Designing an antibody against a cytochrome b5 heme-binding domain-containing protein

The target was a cytochrome b5 heme-binding domain-containing protein from Flustrina, possibly a single domain of it: MQAVSERLFSRKEVSQHCEPHSCWVVVNNTVYDLTEFIYKHPAGEDMILEHAGLDCTSVFQDVGHSKNARNLLAKYKIGLLTEEERTSTVQT

The starting antibody Fv, numbered sequentially along each chain, was: VH: EVQLVESGGGLVQPGGSLRLSCAASGFTFSKHYMNWVRQAPGKGLEWVSYISGSGLFIYYADSVKGRFTISRDNAKNSLYLQMNSLRAEDTAVYYCARFPNIFDSRNKEAHWGQGTLVTVSS VL: DIQLTQSPSSLSASVGDRVTITCQASQDILEILNWYQQKPGKAPKLLIYDADSLQTGVPSRFSGSGSGTDFTFTISSLQPEDIATYYCQQGGISPSVTFGGGTKVEIK

Modelled complex:
Amino acid sequence: MQAVSERLFSRKEVSQHCEPHSCWVVVNNTVYDLTEFIYKHPAGEDMILEHAGLDCTSVFQDVGHSKNARNLLAKYKIGLLTEEERTSTVQT
Amino acid sequence: EVQLVESGGGLVQPGGSLRLSCAASGFTFSKHYMNWVRQAPGKGLEWVSYISGSGLFIYYADSVKGRFTISRDNAKNSLYLQMNSLRAEDTAVYYCARFPNIFDSRNKEAHWGQGTLVTVSS
Amino acid sequence: DIQLTQSPSSLSASVGDRVTITCQASQDILEILNWYQQKPGKAPKLLIYDADSLQTGVPSRFSGSGSGTDFTFTISSLQPEDIATYYCQQGGISPSVTFGGGTKVEIK
Repeated sequence: MQAVSERLFSRKEVSQHCEPHSCWVVVNNTVYDLTEFIYKHPAGEDMILEHAGLDCTSVFQDVGHSKNARNLLAKYKIGLLTEEERTSTVQT
Repeated sequence: EVQLVESGGGLVQPGGSLRLSCAASGFTFSKHYMNWVRQAPGKGLEWVSYISGSGLFIYYADSVKGRFTISRDNAKNSLYLQMNSLRAEDTAVYYCARFPNIFDSRNKEAHWGQGTLVTVSS
Repeated sequence: DIQLTQSPSSLSASVGDRVTITCQASQDILEILNWYQQKPGKAPKLLIYDADSLQTGVPSRFSGSGSGTDFTFTISSLQPEDIATYYCQQGGISPSVTFGGGTKVEIK
């Protein structure tokens, strides 16, 4: 198995995935394909659909602080935002 | 204070129908998944169904699938369970419940109603 | 669906005893497991969420631990008011929600 470099996505590209049949989000500069998630995990699908194609870092604050949430979400990671579009991760 | 109040239970014959209601107050109802859970006399807890805040995501336990329909009216802060083709094994206290949500730090609480008794008997 | 096997189904212990209840999941559920107490004639009450986090207002003699498939609920020093049935619950890994079969705790 070859080492895999991170796939990079622009916010414009993410924004094209804003529907239930293709739903991507940005959380902490990381891009997730949550299309399968919203039908599998009854915990956040309404919130995810409201932010489909968008950055929902501030809405998903608990993802950064909850091991269960991070571990569950990690299964759906597809890459990172391009470096020029990244924002600092806020800890408040 | 969060309150959940069930109503609509009663005695019904096998094959009959009954509609349960749950009135919610003290929280933003439209933002929370709601559940029905039942408990037969002297038995354990059995989850029946849930519905997402928007109503777009609904799931049923296999034992009730095709016979029961969960719904909500967010304008009335009300949750419903339409029960059709009732059987003796559906006899239980039915609870309306809100469970903890791992993606929302404010939703780490559980709240249950007092329950409403459904008896299915000839 | 994810099955939860709770053991024992009942137990009898003396005031002050350490009580341990187990819950085994049929598949990995991370730490997404809750523990409820139900007293006769009452609705269930959440004691522990996310396997080991104590709900506000719950006495510290109650605790939980575990991850994956094997979970434990403990009452460090049983009190008369702890007579109840205890249930584990999972939800969030699959569309269904599941409760364990319950453990009835009595004072001898």

Every structure and effect on binding described here was a model's prediction, and none was measured.

The first trial made VH F103→T, which ranked far worse than the start. In CDR-H3, the phenylalanine had nestled among target F37, A43, V63, A69 and L72. With threonine, the antibody could not be placed reliably, suggesting that a small polar side chain was a poor substitute in this hydrophobic pocket.

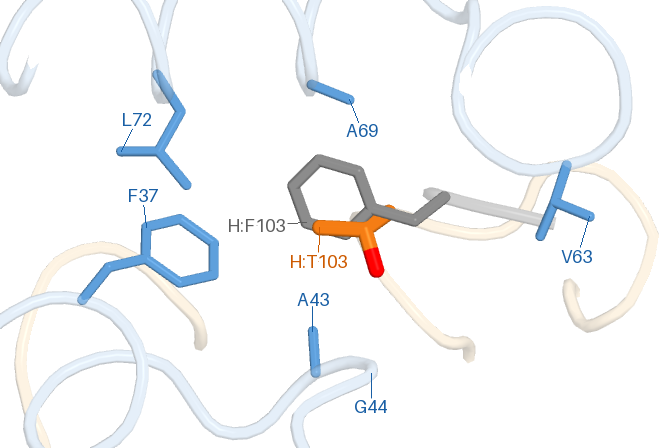
VH F103→T near target F37, V63 and L72, with the old side chain gray, the new one orange and the target residues blue. The close-ups each come from a single predicted structure, whose polar contacts are dashed; the text goes by what most predictions agree on, which may be fewer bonds.

Trial 2 combined VH Y33→M, VH S52→D and VL I93→D, and was predicted to diminish binding. The tyrosine had rested on target P42, A43 and E45, the serine had grazed target E45 and D46, and the isoleucine's backbone had hydrogen-bonded to target H41. No dependable complex emerged. Aspartate at VH 52 may have repelled the nearby acids, but the mutations could not be judged separately.

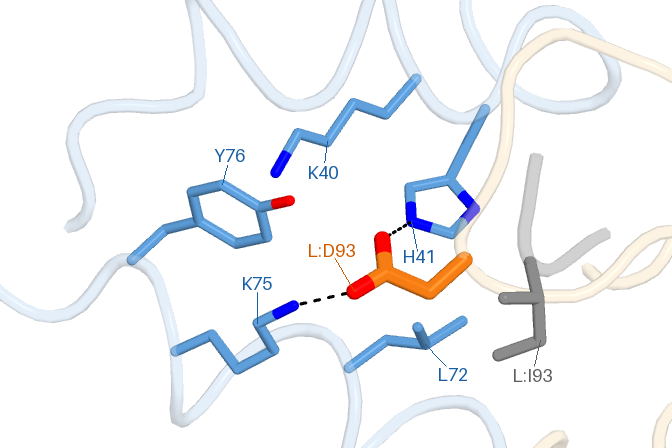
VL I93→D near target K40, H41 and L72.

In trial 3, VH Y33→W alone ranked worse. The CDR-H1 tyrosine had offered both a ring for packing and a hydrogen bond to target E45. Tryptophan left the binding arrangement uncertain, perhaps because it was bulkier and lacked the hydroxyl.

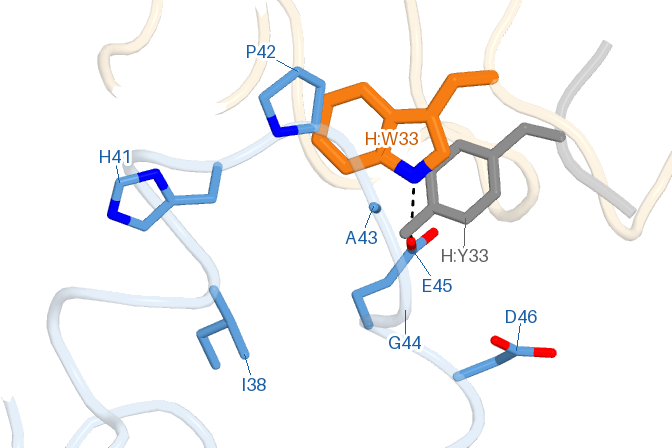
VH Y33→W near target P42, A43 and E45.

Trial 4 paired VH N101→D with VL P95→V, leaving predicted binding about the same. The asparagine had hydrogen-bonded to the backbone of target A43, which the aspartate hardly reached. Valine kept proline's contact with target K40 and added a hydrogen bond between their backbones, using an amide hydrogen that proline lacks. Gains and losses may have cancelled, and the start remained the current lead.

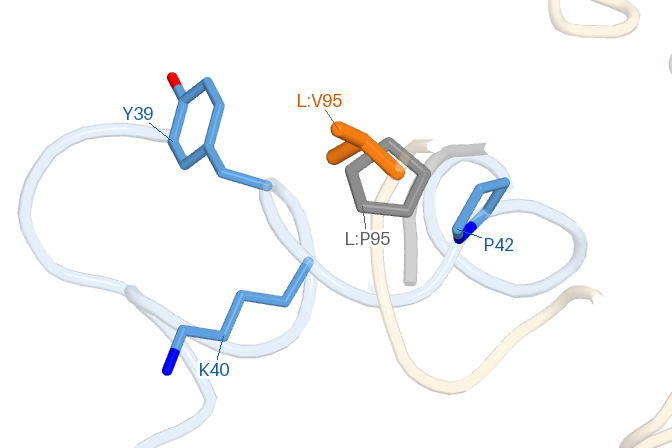
VL P95→V near target Y39, K40 and P42.

VL E31→S, in trial 5, was predicted to boost binding and became the current lead. Both residues hydrogen-bonded to target N68 through their backbone. Elsewhere, VH F103 gained contact with target G44, while VL L30 lost target N71. These shifts did not clearly explain the benefit of a small, neutral side chain in CDR-L1.

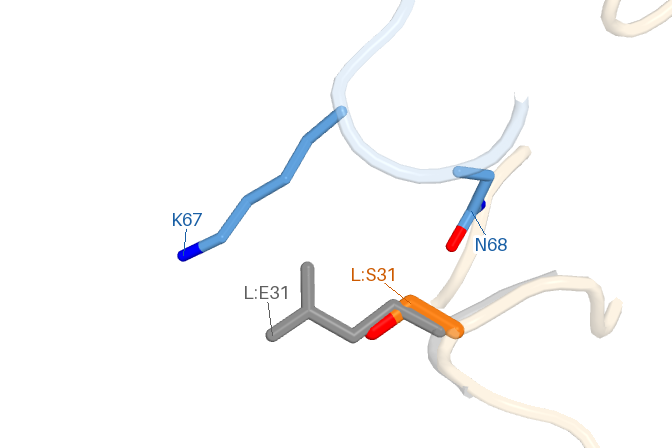
VL E31→S near target K67 and N68.

Trial 6 added VH F57→I, I102→V and S105→G, and ranked better. In CDR-H2, isoleucine kept the phenylalanine's contacts with target I38 and Y39 but released target E45 and L49. In CDR-H3, position 102 exchanged a backbone hydrogen bond to target S66 for packing against target L72. Glycine formed a backbone hydrogen bond with target G64, which serine had only brushed. VH K31 also gained a salt bridge to target E50. All three mutations were carried into the current lead.

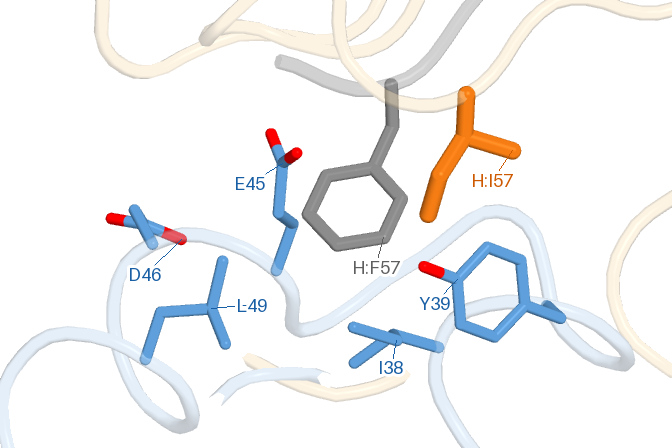
VH F57→I near target I38, Y39, E45 and L49.

Trial 7 made the reversal VH I57→F, and ranked worse. The ring again reached target E45 and L49, but VH K31 lost its salt bridge, and VH Y33 lost its packing on target P42 and its hydrogen bond to target A43. This isolated a benefit of isoleucine, which stayed. Its smaller size probably let neighbouring residues settle more favorably.

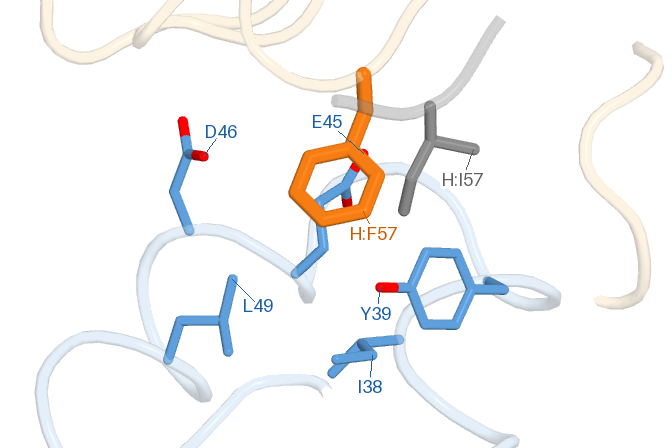
VH I57→F near target I38, Y39, E45 and L49.

With VL P95→E, trial 8 was predicted to diminish binding. Glutamate lay against target K40, as proline had, but formed no salt bridge despite the opposite charges. VH Y33 also lost its hydrogen bond to target A43. Proline's rigidity may have helped CDR-L3, although valine had been tolerated in trial 4, so the added charge was another possible cause.

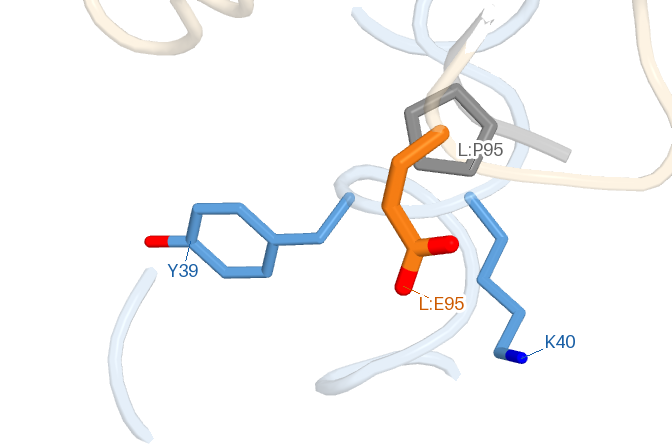
VL P95→E near target Y39 and K40.

Trial 9 brought together VH N101→E, VL S31→H and VL I32→F, and ranked far worse. The original residues had touched target A43, target N68, and target N68 and L72, respectively. The variant had no trustworthy placement. Each replacement was larger, so crowding was plausible, though no single mutation could be blamed.

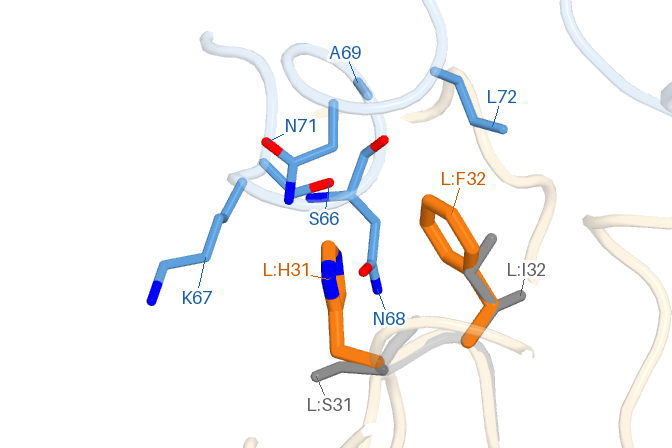
VL I32→F and S31→H near target N68 and L72, with the variant laid onto the earlier design's pose.

VH Y59→W and N101→S together ranked worse in trial 10. The tyrosine had hydrogen-bonded to the backbone of target Y39, and the asparagine had leaned on target A43. Neither replacement held a consistent contact. VH V102 also let go of target L72, and VL D50 lost its hydrogen bond to target N68, suggesting a wider loosening.

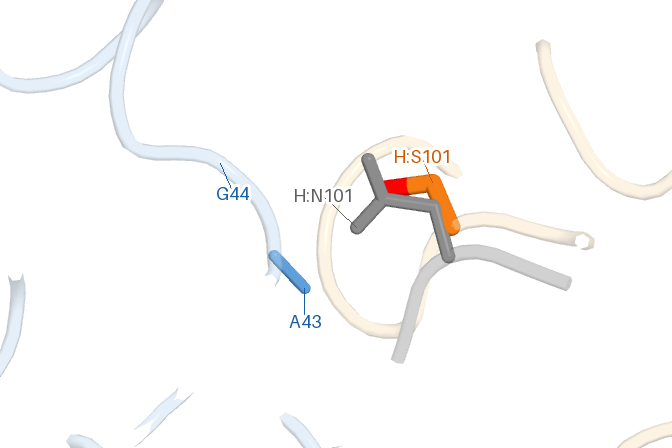
VH N101→S near target A43 and G44.

Trial 11, VL I32→W, was predicted to diminish binding sharply. Tryptophan kept isoleucine's contacts with target N68 and L72 and added target A69. Across the interface, however, VH Y33 and G53 lost hydrogen bonds to target A43 and E45, respectively. A bulky ring against this helix may have shifted the whole antibody, at a cost that outweighed the local gain.

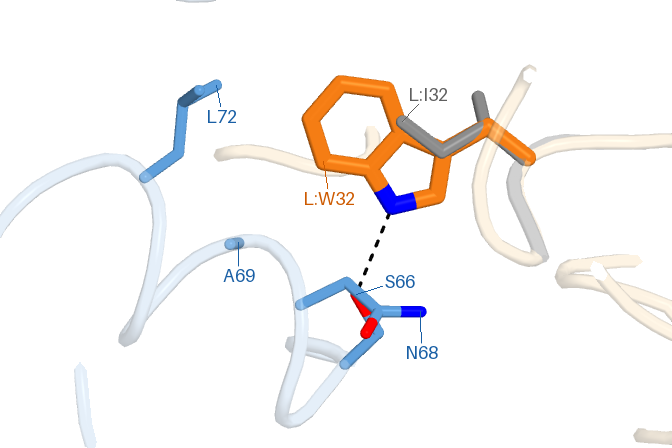
VL I32→W near target N68, A69 and L72, with the old binder laid onto the new pose.

In trial 12, VL L30→Y with VL S94→G ranked far worse. Tyrosine extended leucine's contact with target L72 to target N71, while glycine, like serine, only skimmed target K40, H41 and P42. Hydrogen bonds from VH Y33 to target A43 and from VL D50 to target N68 disappeared. Either added bulk or a more flexible CDR-L3 could have been responsible.

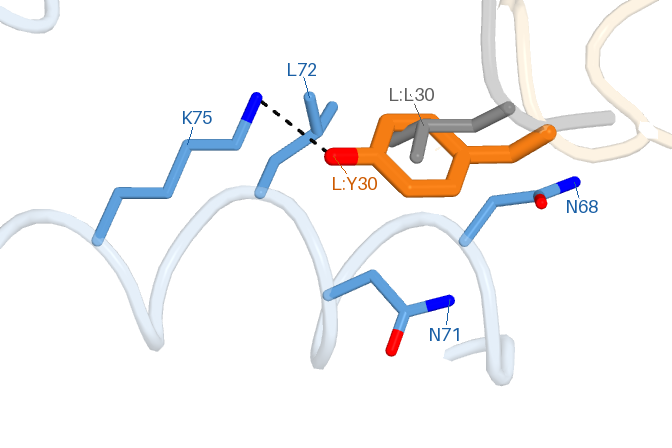
VL L30→Y near target N71 and L72.

Trial 13 made VH Y33→F, L56→K and Y59→F, and predicted binding fell steeply. The tyrosines had hydrogen-bonded to the target backbone at A43 and Y39, respectively, while the leucine had made only glancing contact. No reliable complex was found. Removing the hydroxyls was a plausible cause, but the lysine's role could not be separated out.

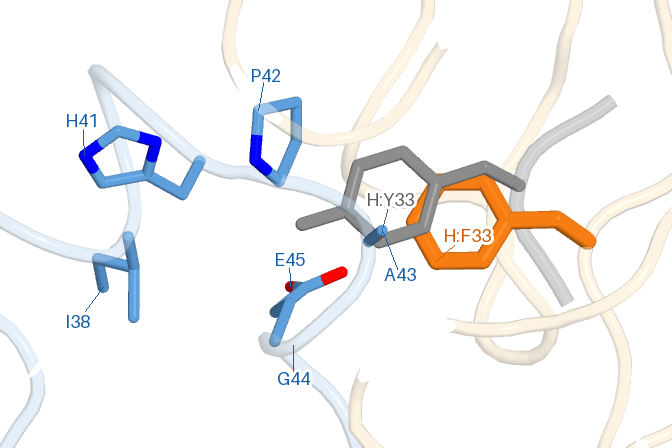
VH Y33→F near target P42, A43 and E45.

The ranking hardly moved with VH L56→E, V102→P and D104→E in trial 14. Both glutamates remained peripheral, like the residues they replaced. Proline kept valine's contact with target L72, reached target N68 and A69, and made a backbone hydrogen bond to target S66. Losses elsewhere, including the bond from VH Y33 to target A43, may have offset this. The current lead was still the design from trial 6.

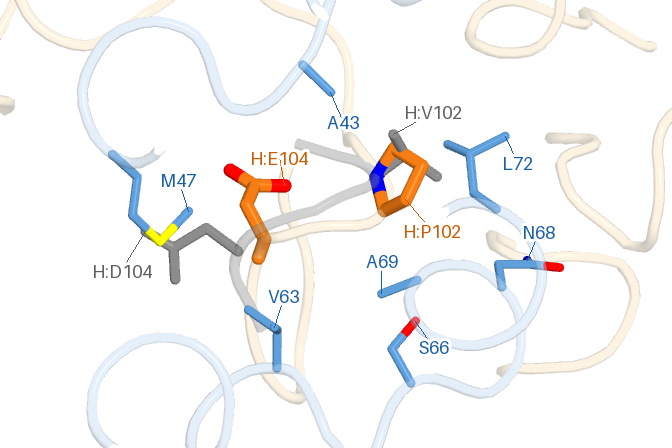
VH V102→P and D104→E near target V63, S66, N68 and L72.

Trial 15 combined VH Y59→W with VH K108→G, ranked better and became the current lead. Tryptophan gave up the hydrogen bond to target Y39, glycine lost lysine's faint touch on target S66, and neither engaged the target steadily. Meanwhile, VH F103 gained target A69 and VL L30 regained target N71, although VL I32 lost target L72. The benefit seemed indirect, and the contacts did not settle its source. VH Y59→W had also appeared in trial 10, which ranked worse, and neither mutation was tested alone.

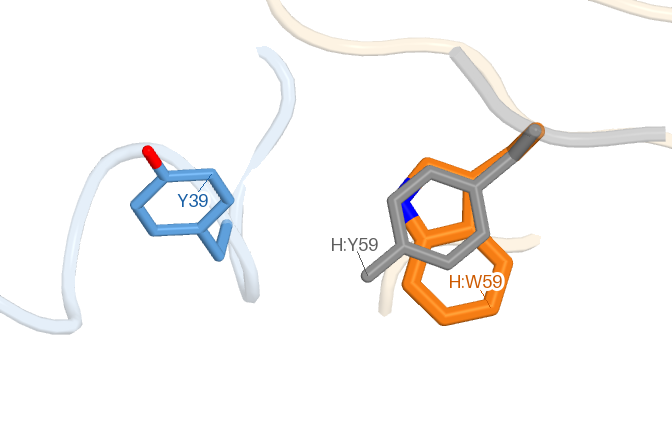
VH Y59→W near target Y39.

That design was the best overall, carrying VL E31→S and VH F57→I, Y59→W, I102→V, S105→G and K108→G. It ranked far better than the start, with moderate confidence in its predicted interface. Its sequence was: VH: EVQLVESGGGLVQPGGSLRLSCAASGFTFSKHYMNWVRQAPGKGLEWVSYISGSGLIIWYADSVKGRFTISRDNAKNSLYLQMNSLRAEDTAVYYCARFPNVFDGRNGEAHWGQGTLVTVSS VL: DIQLTQSPSSLSASVGDRVTITCQASQDILSILNWYQQKPGKAPKLLIYDADSLQTGVPSRFSGSGSGTDFTFTISSLQPEDIATYYCQQGGISPSVTFGGGTKVEIK

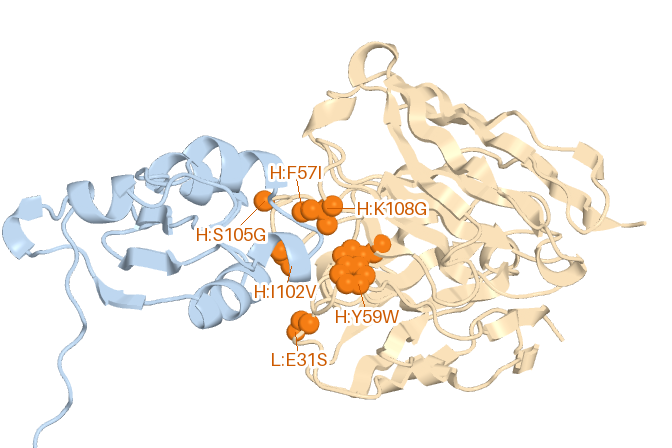
The whole final complex, with the target pale blue, the binder pale orange and the side chains that differ from the start as orange spheres.

Against this target, the predictions favored a hydrophobic anchor, phenylalanine at VH 103, seated among target F37, M47, F60, V63, A69 and L73. They favored tyrosine at VH 33, packed against target P42, A43 and E45 and hydrogen-bonded to the target backbone. In the final model, small residues at VH 52 to 54 hydrogen-bonded to target E45, while the light chain held target N68 through VL S31 and D50, and target H41 through the backbone of VL G92 and I93.

Around that core, the predictions preferred modest side chains: isoleucine at VH 57 and VL 32, and serine at VL 31. They argued against shrinking the anchor to threonine, replacing VH Y33, putting glutamate at VL 95, or placing large rings at VH 57 and VL 32, where touching more of the target came with a worse ranking.